# Shaping a minibinder against a Rubrivivax antitoxin

A tryptophan in one of the target's helices marks this site, with methionine, leucine and phenylalanine side chains nearby and a few charged residues around them. The target is a putative toxin-antitoxin system antitoxin component (TIGR02293 family) from Rubrivivax, possibly just one domain of it. None of these binders has been made or assayed; every structure and outcome is computed.

Target sequence: MSMMENRVRSEAAASAKSRRAPVRSASSTGDELLSRLLQADPSQEPGLLQRLDALSPLQTVTLVKTGVRAGWVPPLASSLGMSRDRLYATLGLPRATMERRLAKDEPLSAEQSSRVLGIARLIGQVQAMLDESGTPAGFDAGAWVGRWLGEPVPALGGRCPAELMDTAEGQMLVANLLARAQSGAYA

Starting binder: DEEFRKRLRRAVLYAMSNEDEYIKEDKDFLEKVLNNPEALEELRRLFEAFGYSSEQFERVVRRARRALQ

The two are predicted to dock like this:
Amino acid sequence: MSMMENRVRSEAAASAKSRRAPVRSASSTGDELLSRLLQADPSQEPGLLQRLDALSPLQTVTLVKTGVRAGWVPPLASSLGMSRDRLYATLGLPRATMERRLAKDEPLSAEQSSRVLGIARLIGQVQAMLDESGTPAGFDAGAWVGRWLGEPVPALGGRCPAELMDTAEGQMLVANLLARAQSGAYA
Amino acid sequence: DEEFRKRLRRAVLYAMSNEDEYIKEDKDFLEKVLNNPEALEELRRLFEAFGYSSEQFERVVRRARRALQ
Repeated sequence: MSMMENRVRSEAAASAKSRRAPVRSASSTGDELLSRLLQADPSQEPGLLQRLDALSPLQTVTLVKTGVRAGWVPPLASSLGMSRDRLYATLGLPRATMERRLAKDEPLSAEQSSRVLGIARLIGQVQAMLDESGTPAGFDAGAWVGRWLGEPVPALGGRCPAELMDTAEGQMLVANLLARAQSGAYA
Repeated sequence: DEEFRKRLRRAVLYAMSNEDEYIKEDKDFLEKVLNNPEALEELRRLFEAFGYSSEQFERVVRRARRALQ
């Protein structure tokens, strides 16, 4: 975190440090992902949905304010094993508005973008768990998330995580539940 | 120990995939877990953290034990 605020930290090391230091490679990766999410053809880059965990909070804010292109919605729904109608219902998004923007591949509103990204980031969280131990052949993180969203969870009072995805607060609770399972801080 | 927890997370994610291949790929590890009460309890807690019911956990364990014979 502190590395992100240290433009001054490109301080002089030995005489050539400023030219050799790969200080911004992690920031560079997230900037590249952000650019591709804004501009790439979703059908040609299906793997981008599995990299959403690489965005910093500020890069995520930028994406939300610019607006997620509606063209990402169909591949996201497909990755989760949902129809578009089921995805809209899960996220509490108005179907007619979403379909109108999809027909023209328009940017979604900030609210719509936040909702879409909130469910998409769960896929990246699951994929990140497997990147640490190796992704087995045939494993589909999107499908896993789609199935998991429908499972009752004691920590949610027996609710399914899908029931909480229609508010920012609910999405945060669901993401934190996965983060606890990922980090081993569960009980 | 961190490697152990990573492998447990992998096992849980596999169990929901509807494929029996997860048992074959990690047979030695799963055998150690199923025969160690403390490890088995950690697996149960991880299943619960991901939202699985006790019935689902028990079915997965029974299936794994049969496959490891």

The binder has 69 residues, so any higher number belongs to the target. Initially, L13 on binder helix 1 and F50 on helix 3 both rest against the target's W144 and M129, while R9 forms a salt bridge with E132. Each round mutates the reference, meaning the best design so far, and is judged against it.

## Round 1: positions 13, 16 and 52

We change L to H at position 13, M to W at position 16 and Y to W at position 52, and the variant underperforms in silico. It has no reliable docked model. In the reference, L13 nestles among V126, M129, L130, F139 and W144, M16 leans on W144, and Y52 only grazes it. A polar histidine in such greasy surroundings is a plausible problem, though either new tryptophan could contribute.

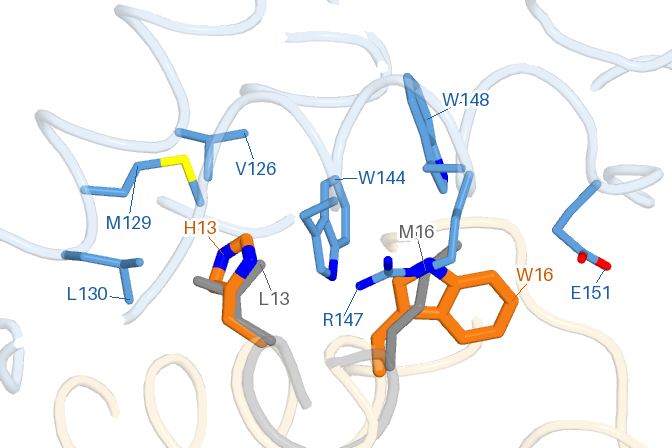
L13H and M16W near target M129, W144 and R147, with old side chains gray, new ones orange and target residues blue. Dashes in these pictures mark polar contacts in a single prediction; the text counts only contacts that most of the models share.

## Round 2: positions 14 and 17

With Y to V at position 14 and S to Y at position 17, the modelled interaction gets stronger. Valine keeps the contact with P136. In the loop after helix 1, serine hardly reaches R147, whereas tyrosine lies against F139, A143 and W144 and makes a backbone hydrogen bond to R147. Covering that nonpolar surface probably helps, although the mutations are not separated. Both enter the reference.

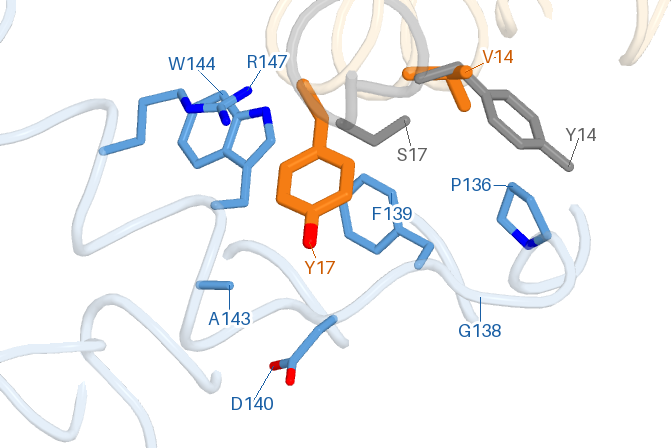
S17Y and Y14V beside target P136, F139, W144 and R147.

## Round 3: positions 10 and 13

Pairing R to V at position 10 with L to I at position 13 is predicted to be strongly deleterious. The binder cannot be placed with confidence. Valine cannot reproduce the hydrogen bond from R10 to the G134 backbone, and isoleucine moves a branch point within the hydrophobic contact, but this pair cannot tell us which matters.

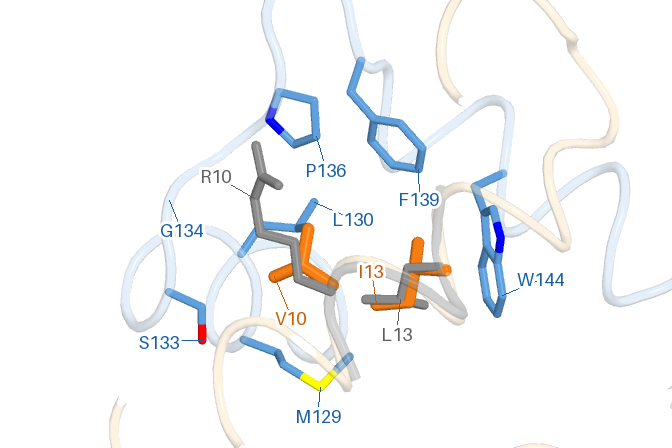
L13I and R10V near target L130, G134, P136 and W144.

## Round 4: positions 10, 22 and 46

Here we take R to V at position 10, Y to Q at position 22 and L to Q at position 46, and the modelled interaction weakens. V10 touches L130 and P136 but loses the G134 hydrogen bond. Q22, on helix 2, gains a bond to the A137 backbone, while Q46, on helix 3, keeps Y186 and releases A181. L13 and F50 also shed some packing. Both designs with V10 fall short, which casts suspicion on losing the arginine.

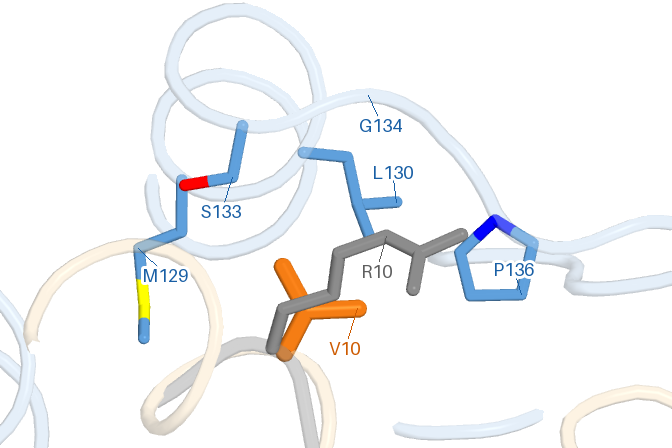
R10V beside target L130, S133, G134 and P136.

## Round 5: positions 26 and 49

The variant carrying D to I at position 26 and A to L at position 49 underperforms in silico. Neither residue at 26 makes a lasting target contact. L49 keeps A181 but trades Y186 for R180, and its helix 3 neighbours E42 and R45 also let go of Y186. That loosening may account for the result.

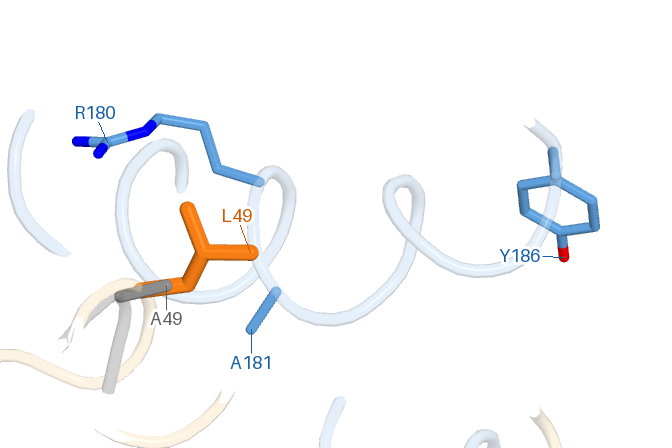
A49L with target R180, A181 and Y186.

## Round 6: positions 45 and 46

After R to V at position 45 and L to W at position 46, the modelled interaction is much weaker. Both original residues lie against Y186, with L46 also on A181, and the variant has no trustworthy pose. Valine may be too short, or tryptophan too bulky, for this face of helix 3.

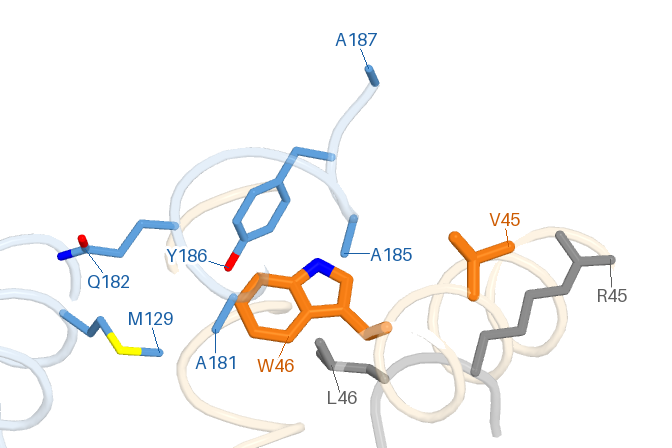
L46W and R45V near target A181, Q182 and Y186.

## Round 7: positions 17 and 46

Changing Y to P at position 17 and L to Y at position 46 is predicted to be deleterious. Proline gives up the packing on F139, A143 and W144, along with the backbone bond to R147. Y46 meets G184 instead of A181 and Y186. Either loss could be responsible, and the reference stands.

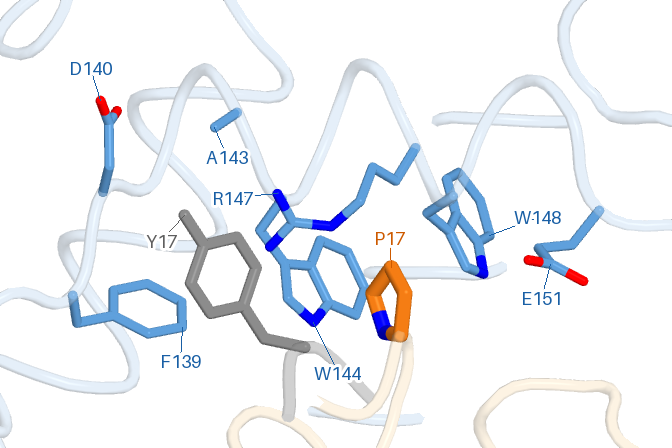
Y17P beside target F139, A143, W144 and R147.

## Round 8: position 52

A single mutation, Y to L at position 52, outperforms the reference in silico and is kept. This loop residue stays peripheral: tyrosine brushes P154, and leucine brushes W148, E151 and P154. Meanwhile Y17 shifts from F139 onto R147 and W148, and R10 gains L130. The benefit may be indirect, with the smaller side chain letting the binder settle differently.

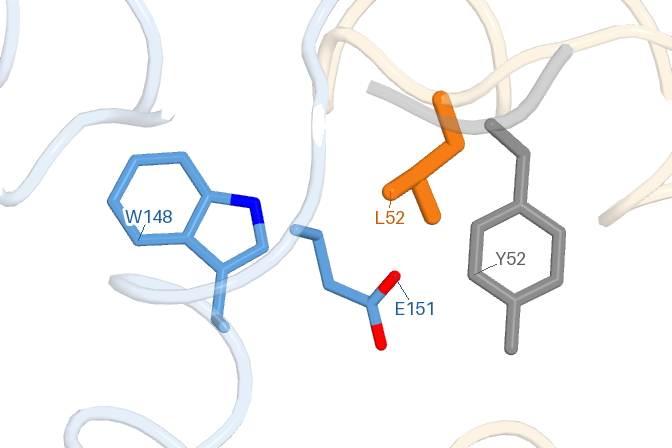
Y52L near target W148 and E151.

## Round 9: position 13

L to F at position 13, on its own, makes the modelled interaction far weaker. No dependable pose remains. Leucine fits among V126, M129, L130, F139 and W144, and phenylalanine is also hydrophobic, so the likely difficulty is shape: a large, flat ring where a compact side chain sat.

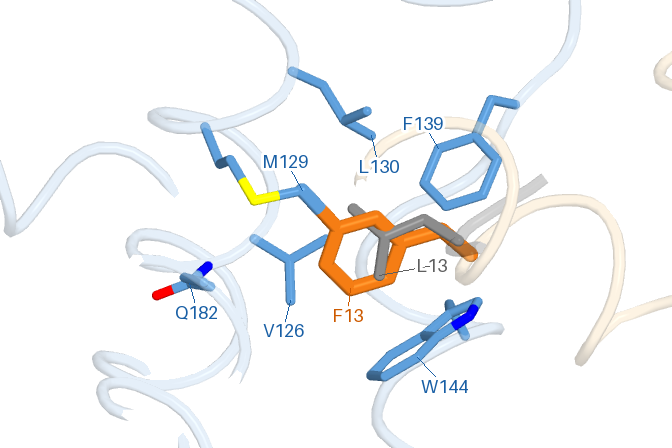
L13F among target V126, M129, L130, F139 and W144.

## Round 10: positions 22 and 50

Combining Y to P at position 22 with F to Y at position 50 underperforms badly in silico. The docking becomes uncertain. In the reference, Y22 touches G138, and F50 sits against M129, W144, L178 and A181. Proline could disturb helix 2, while tyrosine would bring a hydroxyl into nonpolar surroundings.

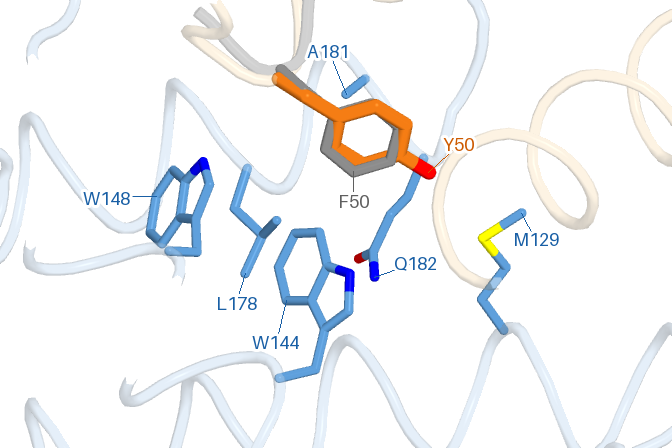
F50Y among target M129, W144, L178 and A181.

## Round 11: positions 13 and 56

L to I at position 13 with Q to K at position 56 is predicted to be beneficial, and both carry forward. Isoleucine keeps all of leucine's partners, including the backbone bond to W144. On helix 4, lysine turns a hydrogen bond with E151 into a salt bridge, the likelier source of the gain. Isoleucine is tolerated here, which suggests that round 3 suffered from V10 or from the combination.

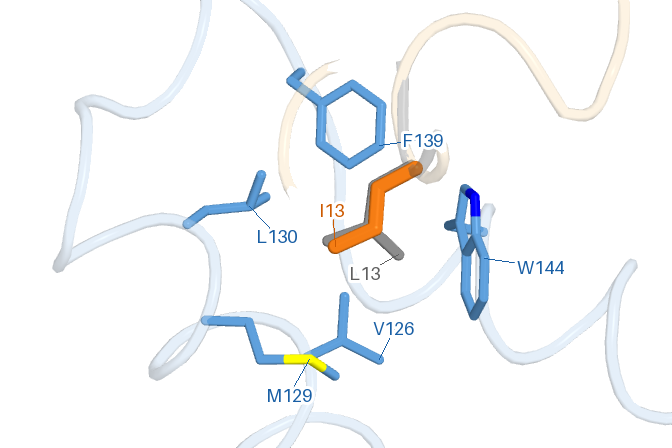
L13I among target V126, M129, L130, F139 and W144.

## Round 12: positions 6 and 56

With K to E at position 6 and K to H at position 56, the modelled interaction weakens sharply. E6 puts a negative charge beside the target's E132, and the R9 salt bridge to that residue disappears. H56 scarcely reaches E151, so that ion pair goes too. Both mutations remove positive charge facing a glutamate, and both may cost something.

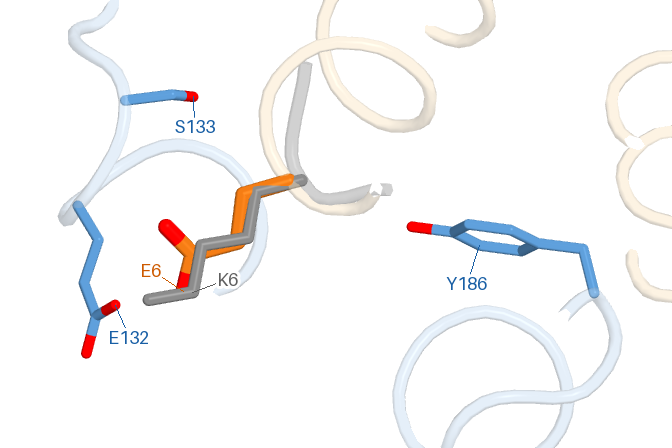
K6E near target E132, S133 and Y186.

## Round 13: positions 22, 26 and 46

Together, Y to Q at position 22, D to I at position 26 and L to Q at position 46 outperform the reference in silico. Q22 gives up tyrosine's packing but keeps the bond to the G138 backbone. Q46 exchanges packing on A181 and Y186 for a bond to the A181 backbone, and E25 gains one to A137. I26 still has no stable partner. All three are kept. Each appeared earlier in a losing combination, so companions or background seem to matter.

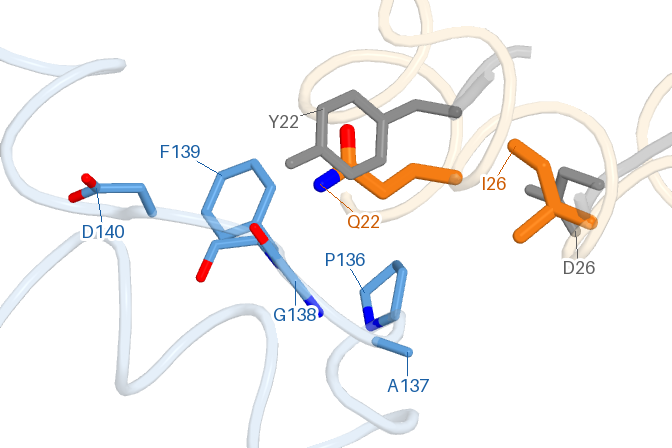
Y22Q and D26I near target P136, A137 and G138.

## Round 14: positions 5 and 13

Mutating R to F at position 5 and I to Q at position 13 is predicted to be highly deleterious. No convincing complex emerges. Phenylalanine cannot make the hydrogen bond from R5 to Y186, and glutamine puts an amide where I13 meets M129, L130, F139 and W144. This echoes the histidine of round 1, though neither polar residue is tried alone.

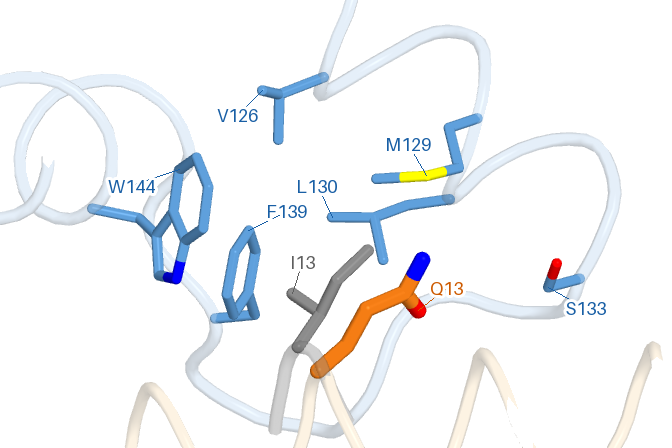
I13Q among target M129, L130, F139 and W144.

## Round 15: positions 12 and 49

The modelled interaction strengthens with V to A at position 12 and A to L at position 49, and both join the reference. Position 12 has no persistent target contact either way. Alanine at 49 touches only A181, whereas leucine adds G184 and Y186, and R5 gains bonds to the Q182 and S183 backbone. Unlike in round 5, L49 reaches Y186, perhaps because its neighbours have changed.

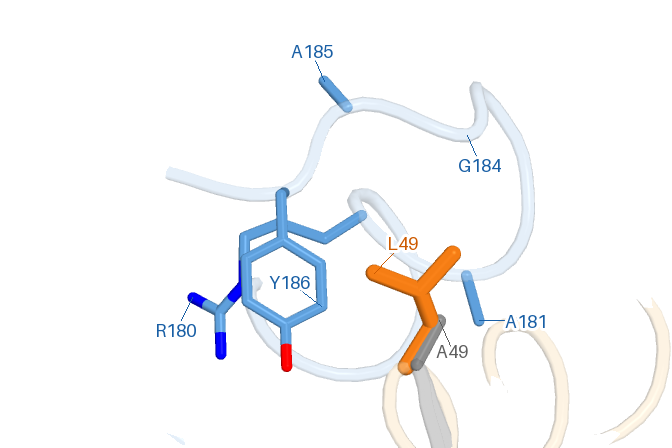
A49L beside target A181, G184 and Y186.

## Round 16: positions 16 and 17

M to Y at position 16 plus Y to D at position 17 underperforms in silico. Y16 extends from W144 to W148 and E151, and D17 forms a salt bridge with R147. However, position 17 loses its hold on W144, W148 and E151, and R5 leaves Q182 and S183. The new contacts apparently do not repay these losses.

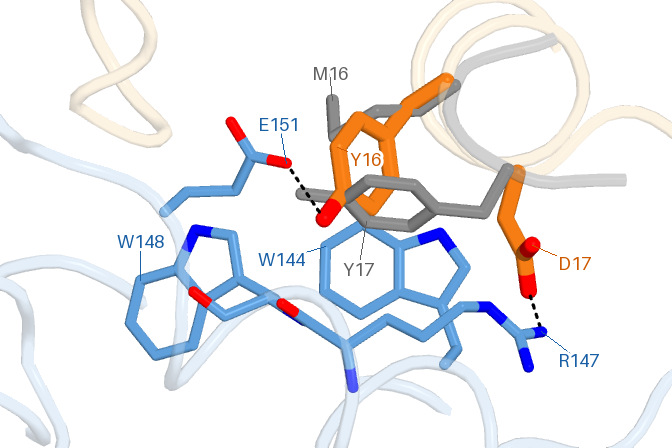
Y17D and M16Y beside target W144, R147, W148 and E151.

## Round 17: positions 49 and 52

When we introduce L to M at position 49 and L to E at position 52, the modelled interaction gets much weaker. Methionine keeps leucine's partners. E52 no longer lies against E151 and only skims it, so repulsion between the glutamates is a reasonable guess. R5 and R9 also lose backbone bonds to Q182 and M129, respectively.

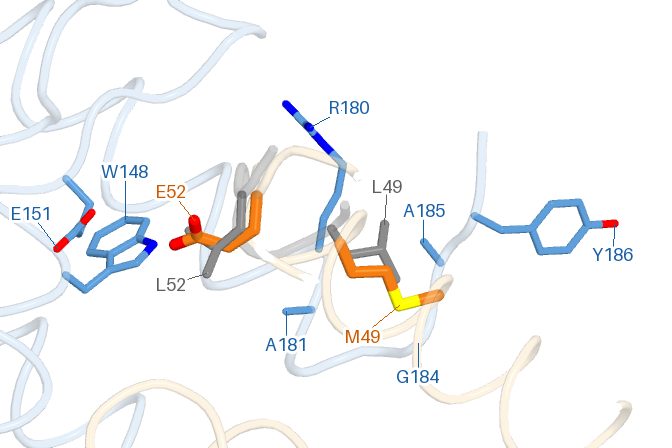
L49M and L52E with target W148, E151, A181 and Y186.

## Round 18: positions 50 and 51

F to Y at position 50 with G to D at position 51 underperforms by a wide margin in silico. Y50 loses M129 and the backbone bond to W148, and R5 slips off Q182 and S183. D51 gains packing on V153, P154 and A155 and a bond to the A155 backbone, but may strain a loop suited to glycine. Both designs with Y50 fare badly, implicating the hydroxyl without isolating it.

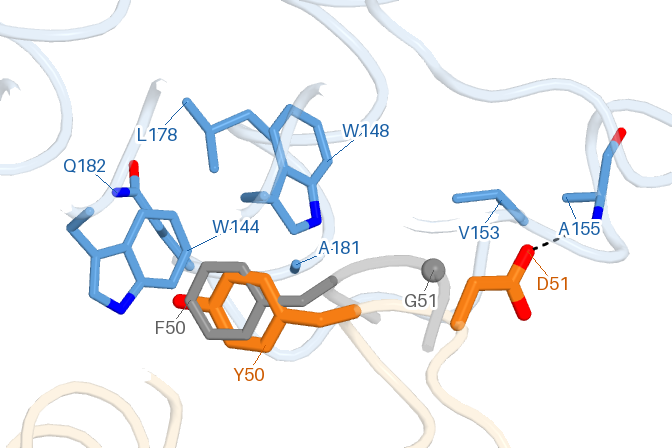
F50Y and G51D near target W144, V153, A155 and L178.

## What this target wants

The best design overall comes from round 15. It far outperforms the start in silico, and its predicted interface is confident.

Final binder: DEEFRKRLRRAAIVAMYNEDEQIKEIKDFLEKVLNNPEALEELRRQFELFGLSSEKFERVVRRARRALQ

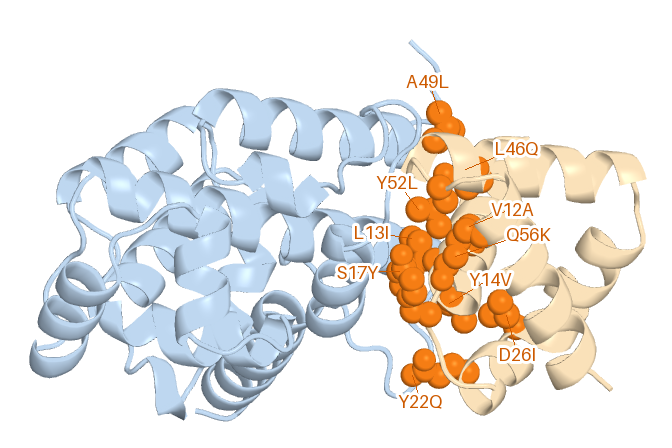
The final complex, target pale blue and binder pale orange, with side chains that differ from the start as orange spheres.

The predictions favor a nonpolar centre around the target's W144 and M129: leucine or isoleucine at binder position 13, phenylalanine at 50, and tyrosine at 17 covering W144, R147 and W148. Around it, they favor K6 and R9 toward E132, K56 toward E151, and R5 and R10 bonding to target backbone. Leucine is preferred to tyrosine at 52, while Q22, Q46 and L49 suit the final setting but depend on context.

The clearest thing to avoid is phenylalanine at 13. Combined mutations also argue against polar residues there, a hydroxyl at 50, large aromatics at 46, losing R10 or Y17, and acidic side chains facing E132 or E151.